Nanobody mutations against the RCK C-terminal domain of TrkA

The starting design was a 124-residue nanobody: QVQLQESGGGLVQAGGSLRLSCTTSGFTRGPLVISWFRQAPGEEREFVGEISSIFSDARYADSVKGRFTISRDNAKNTFYLQMNSLKTEDTAVYYCARVVGDSLNYYDDNYDPWGQGTQVTVSS

Its target was the RCK C-terminal domain of the Haemophilus influenzae potassium uptake protein TrkA: KNVATLRHGIAEAIEIVAHGNVNTSNIVGRKIGELRLPMGIIIGALLRGNDVIIARRQVIIEEGDHIVIYLSDKKNVPEIEKLFQP

Predicted starting complex, target first:
């Protein structure tokens, strides 16, 4: 998991790897739009192998994707971690 | 193949209570977010409330806040809408729907599938 600070600390970007499969993961095999992310949290892109995929609502998350997430408030990190727990 | 089926509707007097069930089937994993809607004859479909299975967070329309509660039973693949202190204006067909898009806008393409609905009639 990588963390980057944006706009002089106003927002942050984190990178989290999607683990598991459709039977064990809360997010693998789901569309980005069905996650119902809290306010202040946006998935911006998926890094899939050497490809960068713009995170449109219809895009389906696959095992091994590196998910780039923008946060306006660090308090939301625990909420995001819930999505990535099996 | 994936389905939602509502049940538990019926006739009840004002001030009474009912619990509706939304049973899910055909899913590899249960729905992540389920919303409840209602529609009275001649009216547009109205958001009632929704629950996220991961965030354990429910939100409600102002018209039902404090009277209705949404919950989930993971073991039974079922979501519930507990309706208390019912009023005649709560009379409607109630639907559950799985969120597949941005639920901040209640457009139909943000939900798939929808249940077939269950009638709730509140008499004075």
């Amino acid at each position: 998991k990588n963390v980057a600070t944006l706009r002089h600390g106003i927002a942050e970007a984190i990178e989290i790897v999607a683990h598991g499969n459709v039977n064990t993961s809360n997010i693998v095999g789901r569309k980005i739009g069905e996650l119902r992310l809290p306010m202040g949290i946006i998935i911006g892109a998926l890094l899939r192998g050497n490809d960068v995929i713009i995170a449109r609502r219809q895009v389906i998350i696959e095992e091994g994707d590196h998910i780039v997430i923008y946060l306006s408030d660090k308090k939301n990190v625990p909420e995001i971690e819930k999505l990535f727990q099996p | 193949q994936v389905q939602l089926q509502e049940s538990g509707g019926g006739l009840v007097q004002a001030g009474g209570s009912l619990r509706l069930s939304c049973t899910t089937s055909g899913f590899t994993r249960g729905p992540l977010v389920i919303s409840w809607f209602r529609q009275a004859p001649g009216e547009e479909r109205e958001f009632v409330g929704e629950i996220s299975s991961i965030f354990s967070d429910a939100r409600y329309a102002d018209s039902v806040k404090g009277r209705f509660t949404i919950s989930r039973d993971n073991a039974k693949n079922t979501f519930y809408l507990q309706m208390n202190s019912l009023k005649t204006e709560d009379t409607a067909v109630y639907y559950c729907a799985r969120v597949v898009g941005d639920s901040l806008n209640y457009y139909d393409d943000n939900y798939d599938p929808w249940g077939q609905g269950t009638q709730v009639t509140v008499s004075s």

Residues were numbered sequentially along each chain, not by an antibody scheme. Every structure was a prediction, and each outcome came from scoring its interface rather than from measurement.

In the binder's CDR1, R29 hydrogen-bonded to the target backbone at V22, S25 and V28, while L32 lay against target R30, E34 and L35. In CDR2, I54 and F55 both rested on target L83, and E50 formed a salt bridge with target R36. In CDR3, S103 and N110 hydrogen-bonded to target R36 and R57, respectively. Each mutant was compared with its parent, the best design up to that point.

1. L to Y at position 32, in CDR1, gave higher predicted affinity. The leucine had rested on target R30, E34 and L35, whereas the tyrosine only grazed target R36. The pose shifted, and binder R29 traded its hydrogen bonds to target V22 and V28 for one to N26 and packing against T24 and S25. Since the new ring touched so little, the gain may have come from this repositioning. The mutant became the parent.

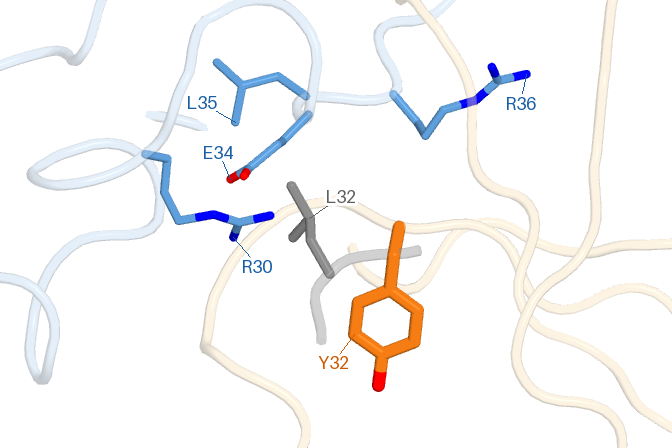
L to Y at position 32 with target R30, E34, L35 and R36, showing the old side chain in gray, the new one in orange and the target's residues in blue. The close-ups each come from a single predicted structure, whose polar contacts are dashed; only those that persist from model to model count as bonds in the text.

2. L to P at position 104, in CDR3, left predicted affinity about the same. The leucine had made no consistent contact, and the proline only brushed target L37. Binder T28 gained a hydrogen bond to target R30, while binder P31 lost its backbone bond to target R36. The loop apparently accepted proline's restricted backbone without profiting from it, and the parent was kept.

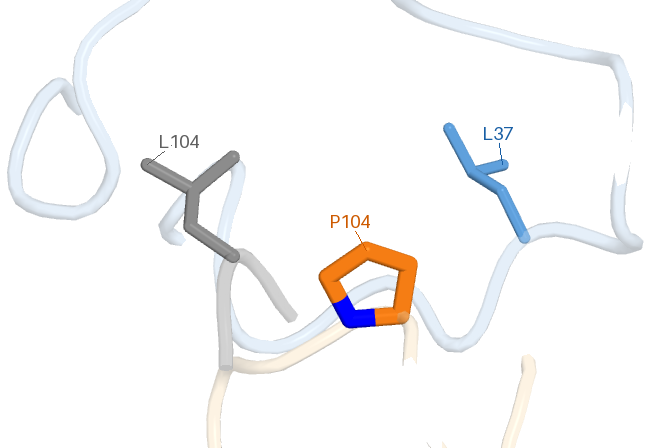
L to P at position 104 near target L37, with the old binder overlaid on the new pose.

3. V to L at position 99, in CDR3, was slightly inferior by the score. Both side chains made only marginal contact with target R36, so the extra carbon added no real packing. Contacts were reshuffled elsewhere, including the loss of binder P31's packing against target L83, but none clearly explained the small decline. The mutation was dropped.

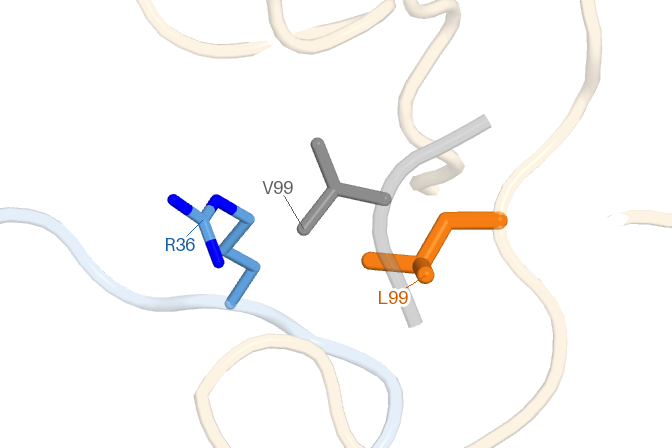
V to L at position 99 beside target R36.

4. V to D at position 99 with G to Y at position 101 lowered predicted affinity. The aspartate formed a salt bridge with target R36, and the tyrosine lay against target E34, L35 and R36, where glycine had scarcely made contact. However, binder R29 and P31 both lost their packing against target N26. The CDR3 gains may have come at the expense of CDR1, or stripping water from the aspartate may have cost more than its bridge returned. Neither mutation was tested alone, and neither was kept.

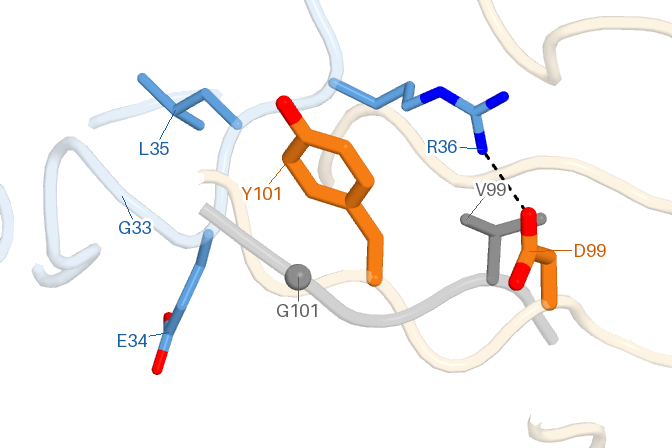
V to D at position 99 and G to Y at position 101, with target G33, E34, L35 and R36.

5. V to F at position 99 with D to I at position 102 was inferior by the score. In the parent, V99 had skimmed target R36, and D102 had formed a salt bridge with target R57. The mutant could not be placed reliably on the target, so its contacts were unknown. Isoleucine cannot form that bridge, a plausible cost, but the effects of the two mutations could not be separated. The parent stood.

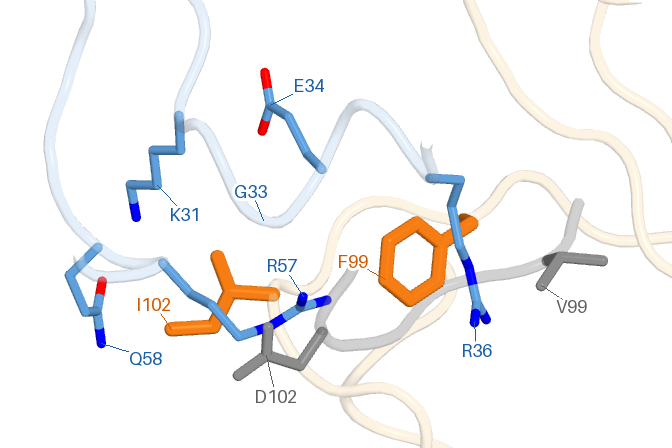
V to F at position 99 and D to I at position 102, with target K31, G33, E34, R36, R57 and Q58.

6. P to Y at position 31 with L to P at position 104 gave far higher predicted affinity. In CDR1, Y31 kept the old proline's packing against target N26, L35 and L83. It gave up a backbone bond to target R36, but its backbone now bonded to target N26 and R30, and its hydroxyl to the backbone of target L35. The pose shifted, and binder P104 settled against target R57. Since the position 104 mutation alone had been neutral in mutant 2, the tyrosine probably drove the gain, although the two may have cooperated. Both were carried forward.

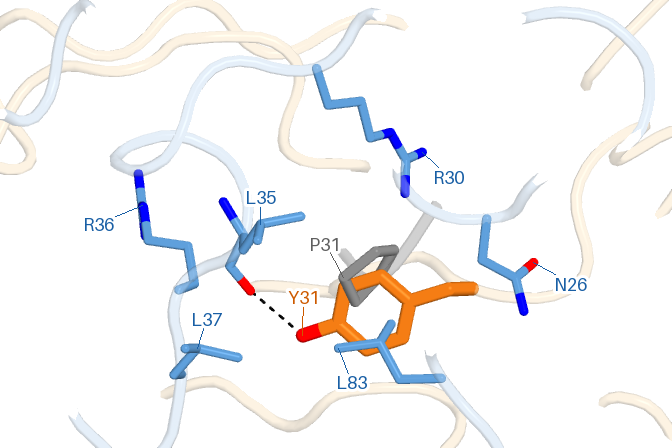
P to Y at position 31 among target N26, R30, L35, R36, L37 and L83.

7. F to Y at position 55, in CDR2, was predicted to be severely damaging. The phenylalanine had nestled among target L37, P38, I41, E79, I80 and L83, a largely nonpolar patch. The tyrosine retained only L37, P38 and I80, and binder R29 lost its hydrogen bonds to target V22 and S25. The site probably had neither room nor a partner for a buried hydroxyl. F55 was retained.

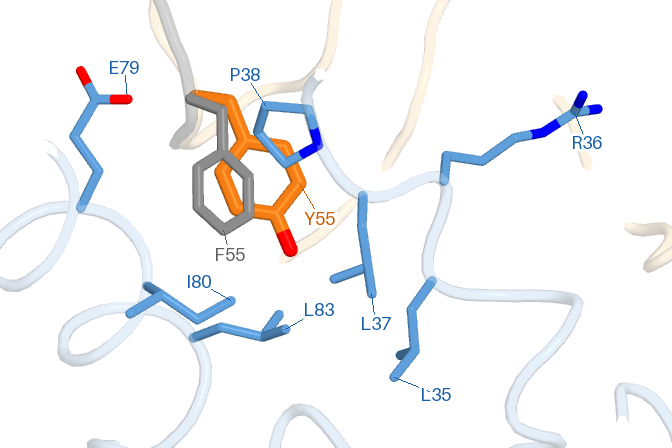
F to Y at position 55 with target L35, R36, L37, P38, E79, I80 and L83.

8. S to Y at position 103, in CDR3, scored about level with the parent. The serine had only lightly touched target R36 and R57. The tyrosine packed against and hydrogen-bonded to R57, and its backbone bonded to R36. Binder V33 and Y111 meanwhile lost contacts with target R36, which may have cancelled the benefit. The mutation was not adopted.

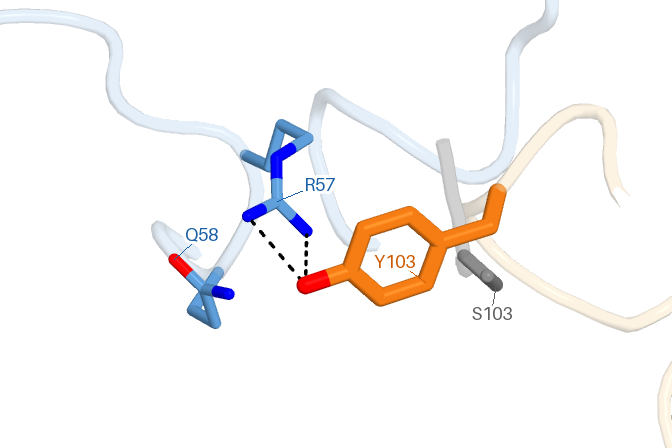
S to Y at position 103 beside target R57 and Q58.

9. V to Y at position 99 was predicted to be advantageous. In this parent the valine packed against target R36 alone, while the tyrosine reached target E34 as well. The backbone of binder N105 also gained a hydrogen bond to target R36. A broad aromatic ring can lie along the long side chains of arginine and glutamate, which may explain why it helped where leucine, in an earlier parent, had not. This mutant became the parent.

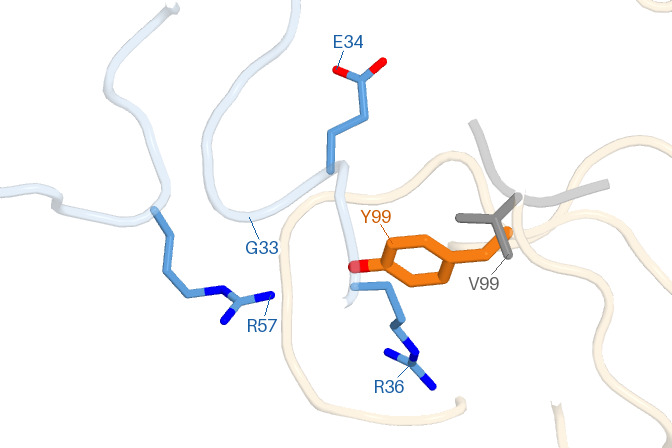
V to Y at position 99 with target G33, E34, R36 and R57.

10. Y to F at both positions 31 and 99 was predicted to be tolerated, with no clear change. Binder F31 lost the hydroxyl's bond to target L35 but kept the packing and the backbone bonds to target N26 and R30. Binder F99 still lay against target E34 and R36. The rings therefore seemed to matter more than the hydroxyls. The parent kept both tyrosines.

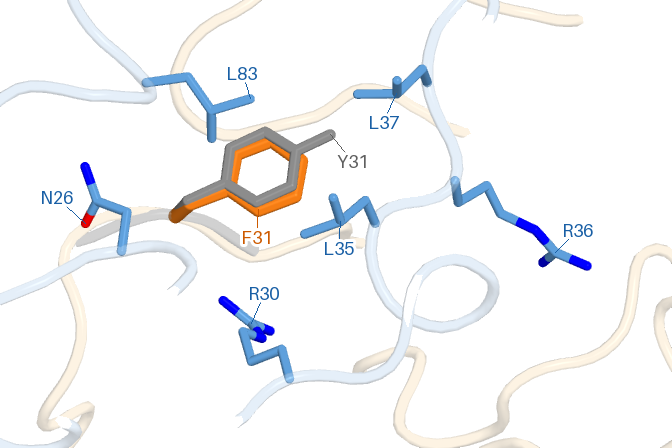
Y to F at position 31 among target N26, R30, L35, R36, L37 and L83.

11. Y to F at position 99 alone left predicted affinity essentially unchanged. Either ring covered target E34 and R36, and lost packing elsewhere, such as that of binder P104 against target R57, carried no evident cost. This pointed to the loss of binder D102 as the likelier problem in mutant 5, although that mutant had a different parent. Y99 stayed.

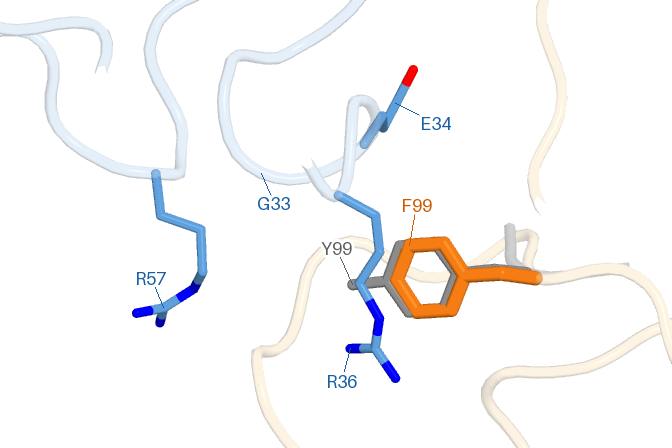
Y to F at position 99 with target G33, E34, R36 and R57.

12. R to E at position 59, in CDR2, made no appreciable difference to the score. The arginine had sat near the like charge of target R36 while hydrogen-bonding to the backbone of target L37. The glutamate did neither and only grazed target M39. Relief from repulsion may have been offset by the lost bond, and the parent was unchanged.

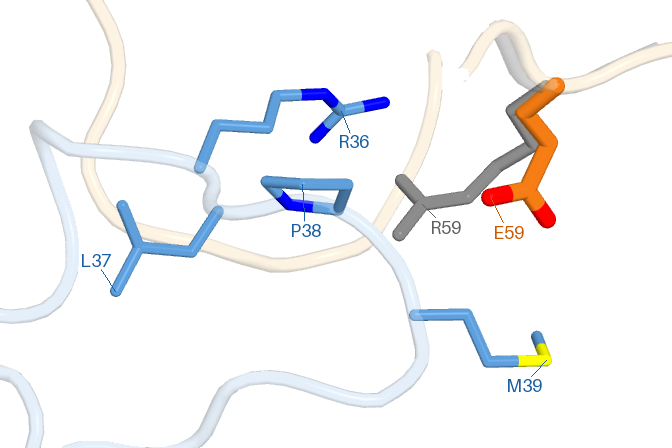
R to E at position 59 near target R36, L37, P38 and M39.

13. With E to Q at position 50, in CDR2, predicted affinity was lower. The glutamine still packed against target R36, but a neutral hydrogen bond replaced the salt bridge. Binder R59 also lost its bond to target L37. Because glutamate and glutamine are nearly the same size, the result suggested that the negative charge itself mattered. E50 was kept.

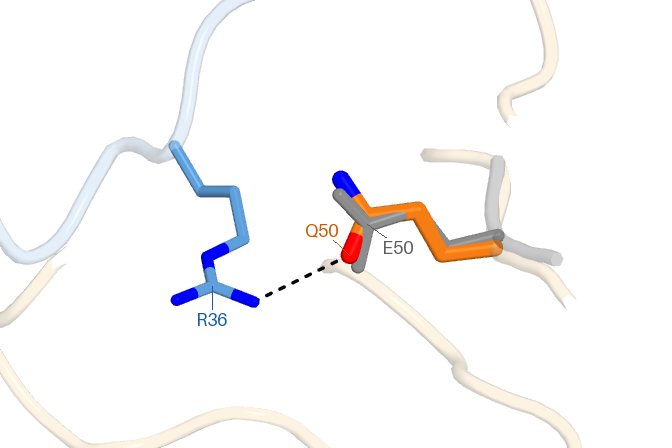
E to Q at position 50 beside target R36.

14. Y to S at position 31 was far inferior by the score. The serine made a backbone hydrogen bond to target N26 but lost the ring's packing against target N26, L35 and L83. Binder R29 also lost its bonds to target V22 and S25. Given that phenylalanine had been tolerated, this position appeared to need a large ring, for which a small polar side chain was no substitute. The mutation was discarded.

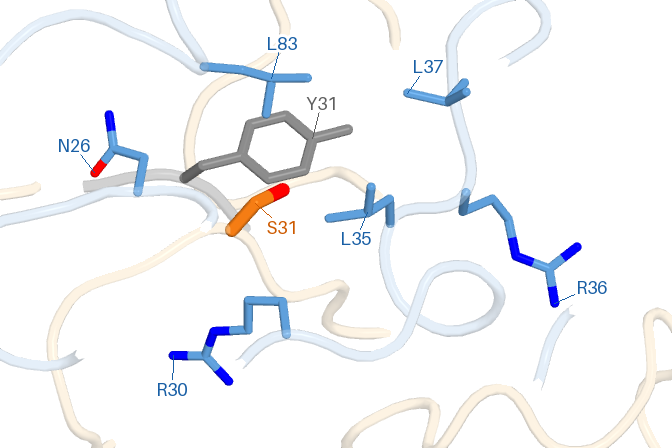
Y to S at position 31 among target N26, R30, L35, R36, L37 and L83.

15. Y to V at position 99 with P to D at position 104 was predicted to be damaging. The valine touched target R36 but no longer reached E34, while the aspartate replaced proline's packing against target R57 with a salt bridge. Elsewhere, binder D57 lost its salt bridge with target K75. Removal of the ring could account for the decline, in line with mutant 9, but the aspartate's own effect was not isolated. Neither mutation was carried forward.

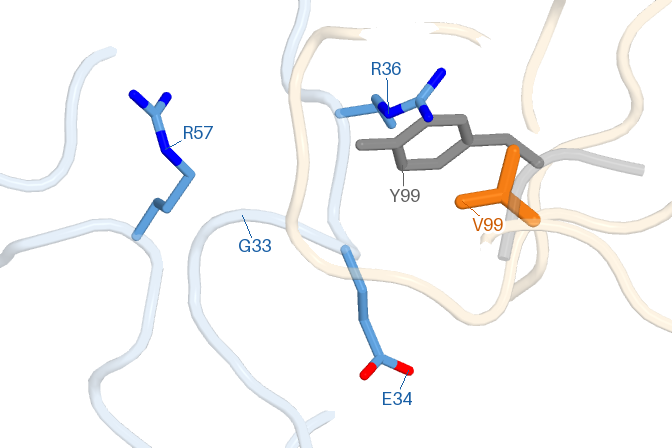
Y to V at position 99 with target G33, E34, R36 and R57.

16. Y to V at position 99 with S to G at position 103 gave lower predicted affinity. The valine again lost contact with target E34. In this parent the backbone of S103 bonded to target R36 and R57, and the glycine kept only the bond to R36. The missing ring was the likely cause shared with mutant 15, though a more flexible CDR3 may have contributed. The parent was retained.

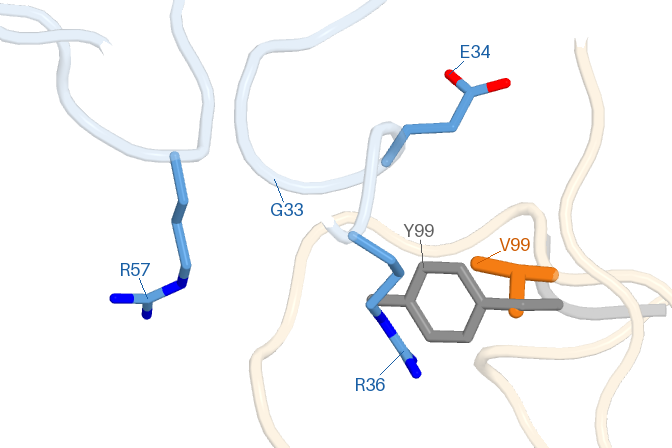
Y to V at position 99 beside target G33, E34, R36 and R57.

The best design overall was mutant 9: QVQLQESGGGLVQAGGSLRLSCTTSGFTRGYYVISWFRQAPGEEREFVGEISSIFSDARYADSVKGRFTISRDNAKNTFYLQMNSLKTEDTAVYYCARYVGDSPNYYDDNYDPWGQGTQVTVSS

It carried P to Y at position 31, L to Y at position 32, V to Y at position 99 and L to P at position 104. Its predicted affinity was far higher than that of the starting design, and its interface was modelled with confidence.

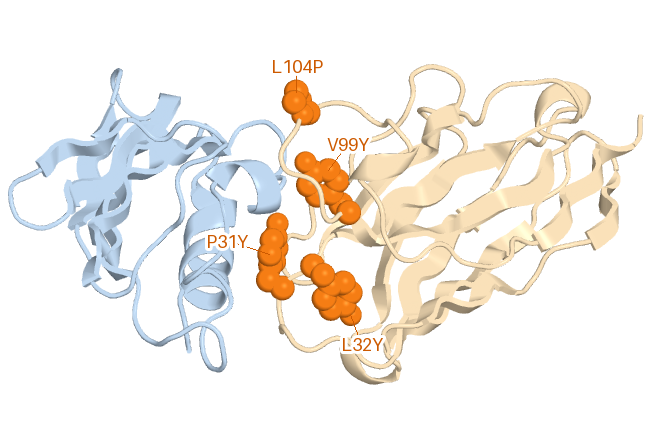
The whole final complex, with the target in pale blue, the binder in pale orange and the side chains that differ from the start as orange spheres.

Against this target, the predictions favored aromatic rings at three binder positions. Position 31 took tyrosine or phenylalanine against target N26, L35 and L83, and position 99 took either against target E34 and R36. Position 55 strongly preferred phenylalanine to tyrosine in the nonpolar patch around target L37, I41 and I80. The predictions also favored a negative charge at binder position 50, paired with target R36, and tyrosine over leucine at position 32, perhaps through its effect on the pose. Binder R29 and D102 supplied further polar contacts, though neither was mutated alone, while positions 59, 103 and 104 each tolerated a very different side chain.

The predictions argued most strongly against adding a hydroxyl at position 55 or shrinking position 31 to serine. They also disfavored neutralizing position 50 or leaving an aliphatic residue at position 99. New salt bridges and hydrogen bonds from CDR3 were no guarantee of higher predicted affinity when existing contacts were lost alongside them.